Scientist: Which surface does this 63-residue minibinder cover on its target, an HxlR family transcriptional regulator from the Terrabacteria group?

The target sequence is: MSSYEPDFCPRYHLAVEMIGRRWAGVILRELLRGATHFRQISDAIPDITDKLLSDRLKRFEQEGVVERHVLPTTPVTIEYRLTAKGRALEEVVREISTWAESWLPAEDEMDEMDEAVPSGEEIEPAA

The starting binder is: LEKQFMETMNMLDKNNYQYFEFMDDAEKAGYPAGEIARVTAEYKAKKAELEKIKDLLKRLLAQ

Here is the predicted structure of the unmutated complex.
């Protein structure tokens, strides 16, 4: 067997902590998909609170992932735009999505898994 | 009708941004609890009104 040698990477840890906070990866995905307005993102993510979304966008701004632009419309338009740093996360988000599609159950399969275990009977595999 | 829907969305975004900027300032400077409660109530009332308008406009646009 090849030898294993521990090697903690602080930069990798920071990256995972940034995108791994609750809803952070999903918010980032919506920005990469073209969302620019707070309400667009809020409406796209079930059960996210406005406070949590505000906190995550502010953190992304502090980390240089997102920029906030205030446009002089009536009423004003507030846009959140990905920076070059934020756009560079596109491949990371894509690979997470690819892995999830391969290894995690679909929404329908999750519901079928819950229904496919009736009391006292053998179950069929979910489709 | 689409213009009114987008204006309502912009008002919601503006109200939300102003409120959370206020809350950040309030936390840093230690604003009186009464002032925080008053501003929070105003925020929630305005948000609820605008969301009702947004939902109505969304239904009308779907017809």
């Amino acid at each position: 067997m090849s030898s294993y040698e521990p090697d903690f990477c602080p930069r990798y840890h920071l990256a995972v902590e940034m995108i791994g906070r609750r809803w952070a990866g999903v918010i980032l995905r919506e920005l990469l998909r073209g969302a620019t307005h707070f309400r667009q993102i809020s409406d796209a993510i079930p059960d996210i609170t406005d406070k949590l979304l505000s906190d995550r966008l502010k953190r992304f701004e502090q980390e240089g992932v997102v920029e906030r632009h205030v446009l002089p419309t009536t009423p004003v338009t507030i846009e959140y735009r990905l920076t070059a740093k934020g756009r560079a996360l596109e491949e990371v988000v894509r690979e997470i999505s690819t892995w999830a599609e391969s290894w995690l159950p679909a929404e329908d399969e999750m519901d079928e898994m819950d229904e496919a275990v009736p009391s006292g009977e053998e179950i069929e595999p979910a489709a | 009708l689409e213009k009114q829907f987008m204006e309502t969305m912009n008002m919601l975004d503006k109200n939300n941004y102003q409120y959370f900027e206020f809350m950040d300032d309030a936390e840093k400077a230690g604003y009186p609890a009464g002032e925080i409660a008053r501003v929070t109530a105003e925020y929630k009332a305005k948000k609820a009104e605008l969301e009702k308008i947004k939902d109505l406009l969304k239904r009308l646009l779907a017809q």

Colleague: It covers a charged, helical patch of the target, including R39, D43, D50 and K58, and a neighbouring loop and strand running from P75 to I78. All structures and binding effects here are computed, not measured.

Scientist: If the binder mutations N10L+E49K were made, would binding suffer?

Colleague: Yes, it is predicted to. N10, in binder helix 1, packs against target P75 and T77 and hydrogen-bonds to T77, while E49 has no steady contact. Leucine's side chain cannot make that bond, but the variant has no reliable pose, so the cause is unclear.

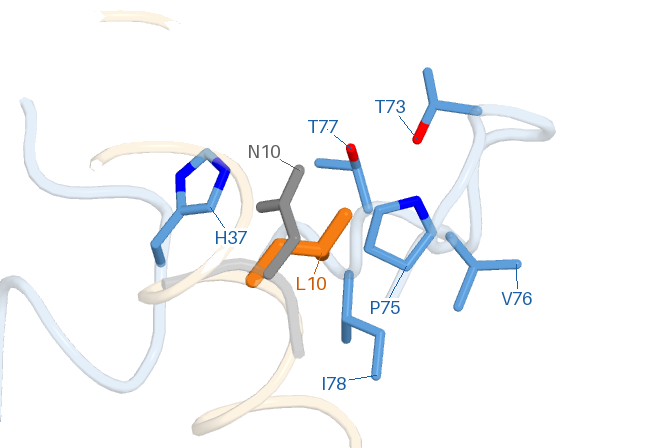
N10L is overlaid on the parent pose near target P75 and T77, with the old side chain gray, the new orange and target residues blue. Here and below, any dashes link polar atoms that lie close in one sampled model; the text counts only contacts that most of the models share.

Scientist: How would D13G+Y43W fare against the parent sequence, our best so far?

Colleague: Likely worse. Binder D13 hydrogen-bonds to the backbone of target R39, while Y43 only grazes target D50. Glycine removes that bonding group and may loosen the helix, though the new contacts are uncertain.

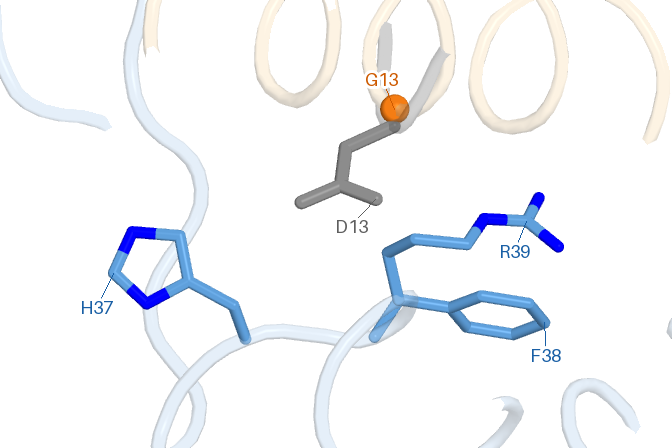
D13G is overlaid on the parent pose near target F38 and R39.

Scientist: Does K47V+E51Y favour or disfavour binding?

Colleague: It disfavours predicted binding. From binder helix 2, K47 and E51 form salt bridges with target D50 and R39 respectively. Removing both charges may be why no convincing pose emerges.

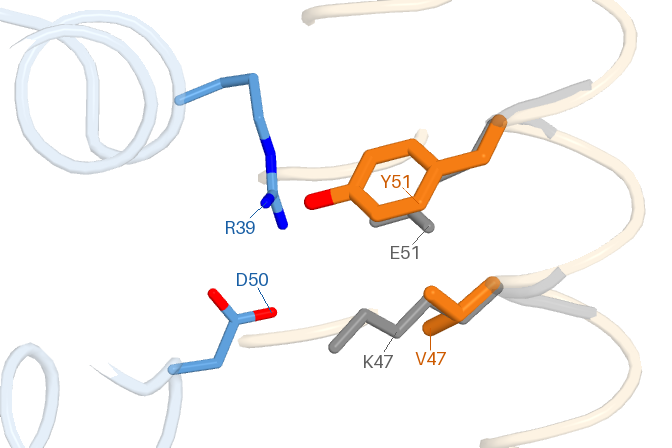
K47V+E51Y is overlaid on the parent pose near target R39 and D50.

Scientist: Would Y17F+F20M be worth keeping?

Colleague: No, modelled binding declines. Binder Y17 lies against target R68 and I78, hydrogen-bonding to R68, and F20 covers target D50, K51 and S54. Losing the hydroxyl or the F20 ring could matter, but the pose is unresolved.

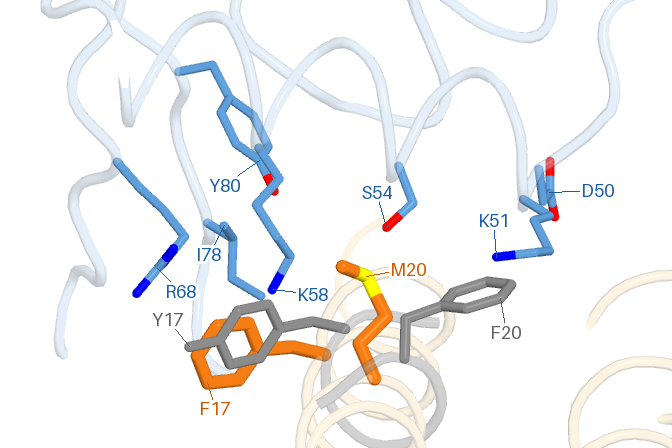
Y17F+F20M is overlaid on the parent pose near target S54, R68 and I78.

Scientist: Is binding lost with M11V+Y17W?

Colleague: Yes, predicted binding declines, with no dependable pose. Valine may fall short of target P75, which binder M11 touches, and tryptophan may fit poorly in the tyrosine's place.

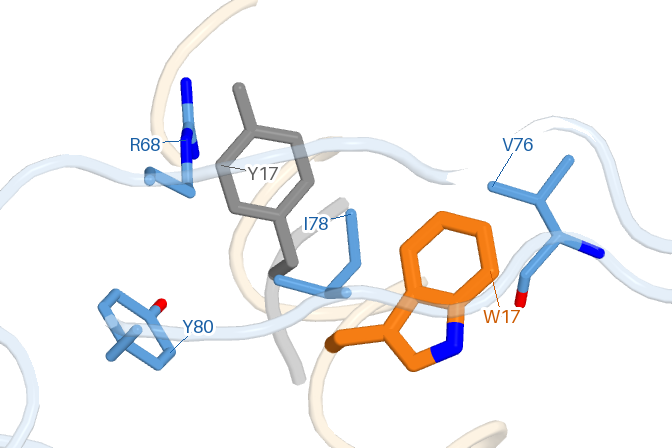
Y17W is shown near target R68 and I78.

Scientist: Would binding suffer with M11F+K47A?

Colleague: Yes, it is expected to. A rigid ring replaces the flexible methionine beside target P75, and alanine cannot pair with target D50. Without a trustworthy pose, either remains suspect.

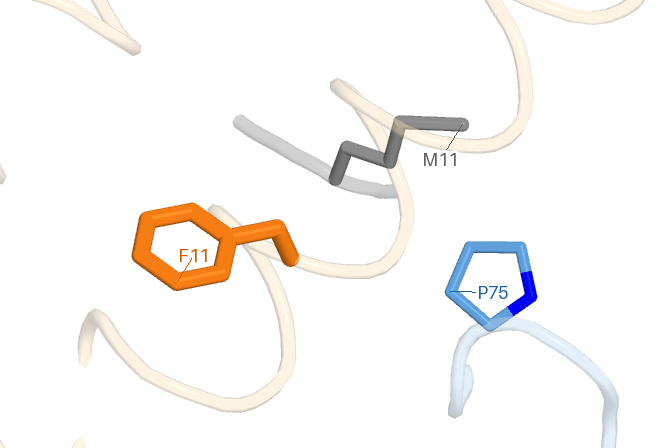
M11F is overlaid on the parent pose near target P75.

Scientist: How would a binder carrying E7D+F20V fare?

Colleague: Likely worse than the parent sequence. Binder E7 rests on target P75, and F20 on the helix bearing target S54. The shorter replacements may not reach, though their placement is uncertain.

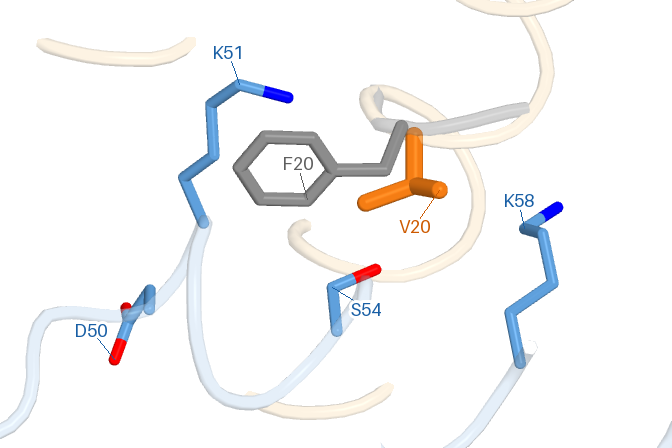
F20V is overlaid on the parent pose near target D50, K51 and S54.

Scientist: Does L12A+Y17G favour binding?

Colleague: It disfavours it in the prediction, leaving no clear pose. Binder L12 only brushes target R39, whereas glycine removes the whole side chain facing target R68 and I78, plausibly leaving a gap.

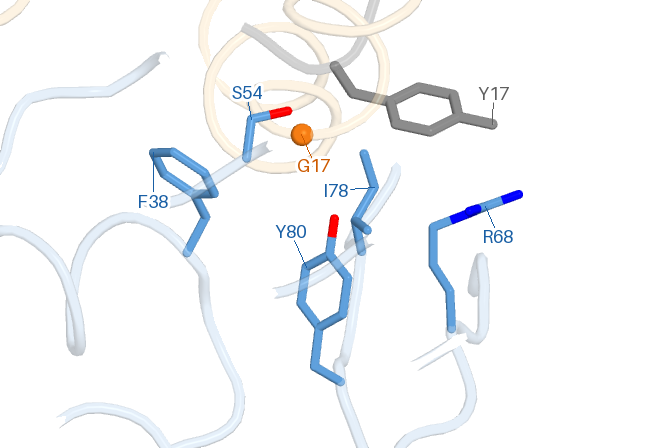
Y17G is overlaid on the parent pose near target R68 and I78.

Scientist: Is N10Q+N16W worth adopting?

Colleague: No, computed binding declines. Glutamine lengthens the side chain that bonds to target T77, and tryptophan may crowd target F38, where binder N16 sits. No firm pose confirms either effect.

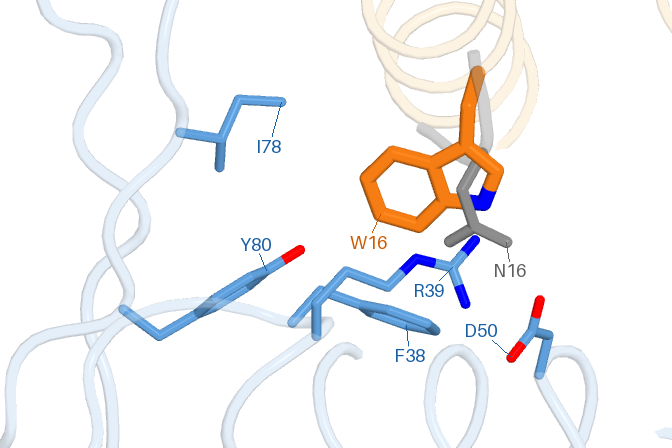
N16W is shown near target F38 and D50.

Scientist: Is binding lost with E21A+K47A?

Colleague: Yes, it is predicted to decline. Alanines cannot keep the salt bridges to target K58 and D50. The binder has no settled placement, suggesting that these charge pairs help position it.

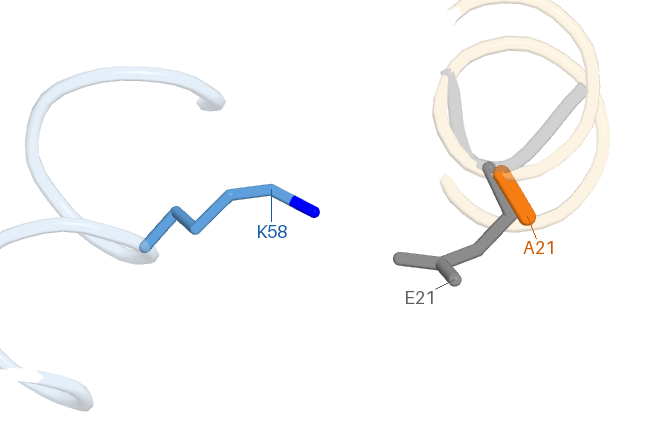
E21A is overlaid on the parent pose near target K58.

Scientist: If L12M+D24E were made, would binding suffer?

Colleague: Yes, modelled binding suffers, and the pose is doubtful. Binder D24 pairs with target K58, and glutamate keeps that charge, while methionine keeps position 12 hydrophobic. The contacts don't explain this one.

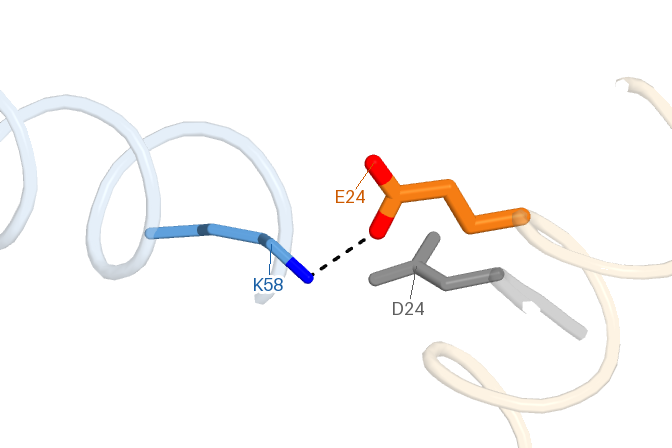
D24E is shown near target K58.

Scientist: How would F20D+A45K compare?

Colleague: Likely worse, so the starting binder remains the parent sequence. Binder A45 has no stable contact. Aspartate at 20 trades aromatic packing for possible repulsion from target D50, though its placement is unreliable.

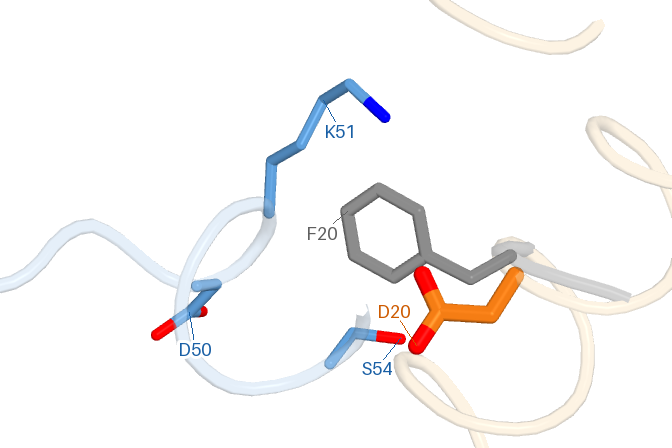
F20D is overlaid on the parent pose near target D50, K51 and S54.

Scientist: Does N10L+K14Y favour or disfavour binding?

Colleague: It favours predicted binding and becomes the parent sequence. L10 keeps the packing against target P75 and T77 without the hydrogen bond, and Y14 replaces lysine against target V76. This largely nonpolar stretch may suit the pair, though N10L does poorly alongside E49K.

Elsewhere, binder N16 leaves target F38 to hydrogen-bond with target D50. Target R68 gains a salt bridge to binder E21 but loses its hydrogen bond to Y17, and binder K54 now sits near the similarly charged target R39.

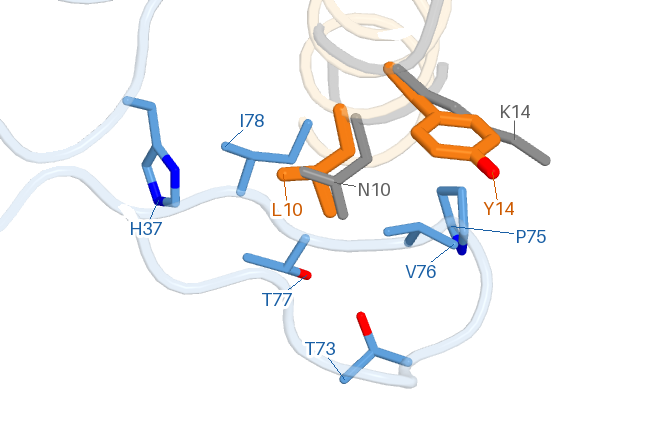
N10L+K14Y is shown near target P75, V76 and T77.

Scientist: Would A29Y+E49K be worth keeping?

Colleague: Not especially; predicted binding barely changes, and the parent sequence stays. Neither position steadily touches the target before or after, although binder K54 is no longer close to target R39.

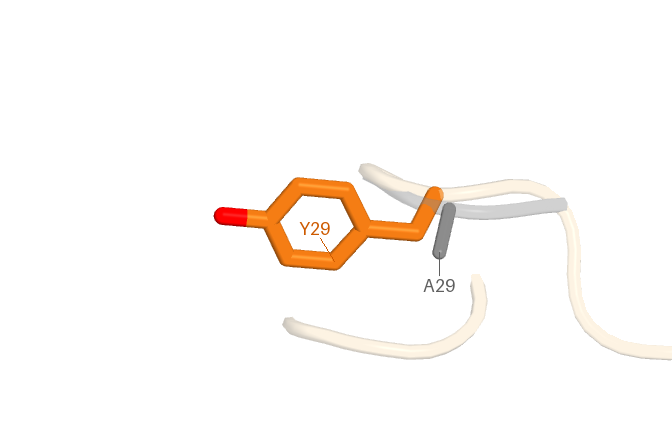
A29Y is shown with no target residue close enough to draw.

Scientist: Is binding lost with L12V+E21R?

Colleague: Yes, predicted binding falls sharply, with no credible pose. In the parent sequence, L12 now lies against target R39, and E21 pairs with target R68. Arginine probably turns that attraction into repulsion, and valine may also weaken the packing.

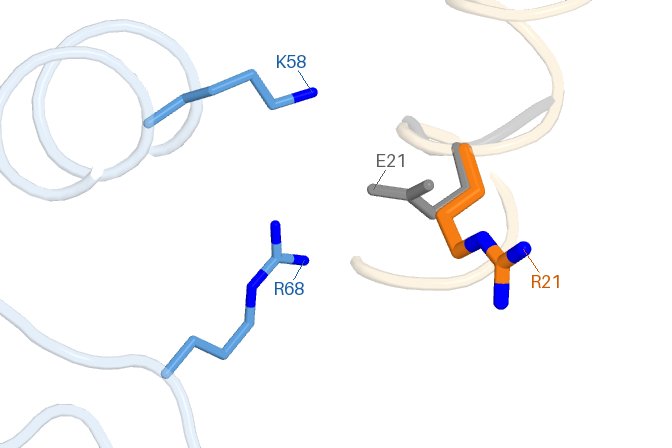
E21R is overlaid on the parent pose near target K58 and R68.

Scientist: Would binding suffer with A29Y+K54Y?

Colleague: No, predicted binding improves greatly, and both mutations join the parent sequence. Binder K54 pairs with target D43 but sits near the positive target R39. Y54 packs against both and hydrogen-bonds to D43, which also gains a salt bridge from the binder's own K58. Y29 still lacks a steady contact and changes little alongside E49K, so added packing and relieved repulsion at 54 are the likelier explanation.

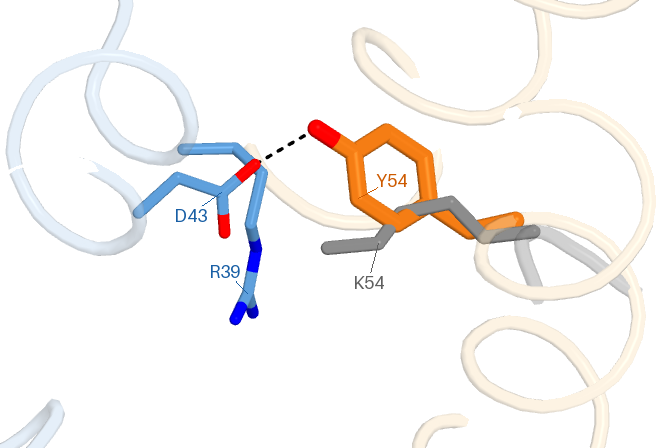
K54Y is shown near target R39 and D43.

Scientist: Were the binder to carry D13T+D24S, how would it fare?

Colleague: Likely far worse than the parent sequence. Binder D13 rests against target F38 and hydrogen-bonds to the backbone of F38 and R39, while D24 pairs with target K58. Short, neutral hydroxyl side chains probably cannot replace those carboxylates, and no reliable pose emerges.

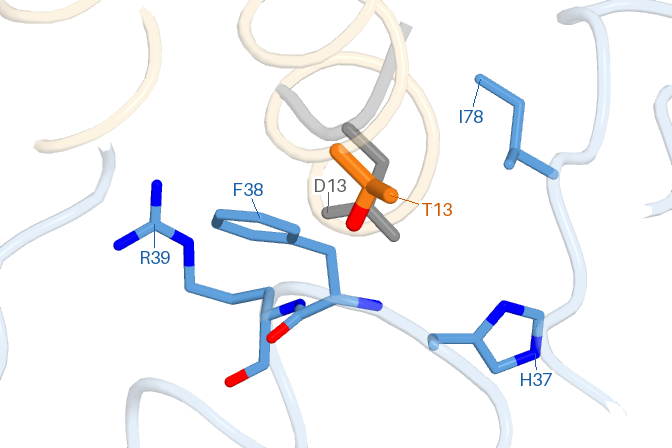
D13T is overlaid on the parent pose near target F38 and R39.

Scientist: Which design is best overall?

Colleague: The one carrying N10L+K14Y+A29Y+K54Y, which has a confidently modelled interface and is predicted to bind far better than the start.

Its sequence is: LEKQFMETMLMLDYNNYQYFEFMDDAEKYGYPAGEIARVTAEYKAKKAELEKIYDLLKRLLAQ

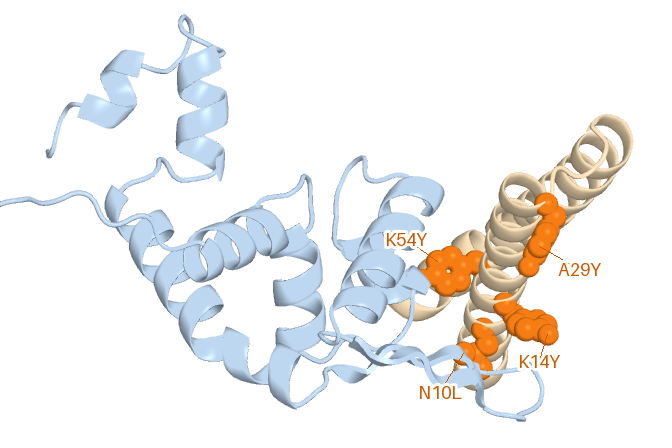
The final complex shows the target in pale blue and the binder in pale orange, with side chains that differ from the start as orange spheres.

Scientist: What does this target want from a binder?

Colleague: The predictions favour nonpolar and aromatic packing along binder helix 1: L10, M11 and Y14 over target P75 to I78, Y17 against target R68 and I78, and F20 over target D50, K51 and S54. They also favour binder D13 for the target backbone at F38 and R39, and acidic E21 and D24 facing the target's K58 and R68 patch.

On helix 2, they favour K47 opposite target D50, E51 opposite target R39, and a neutral tyrosine at 54 spanning the oppositely charged target R39 and D43. Because the mutations come in pairs, these individual preferences are inferences. The predictions argue against replacing binder Y17 or F20, stripping the carboxylate from D13, removing salt bridges without compensation, or placing like charges together.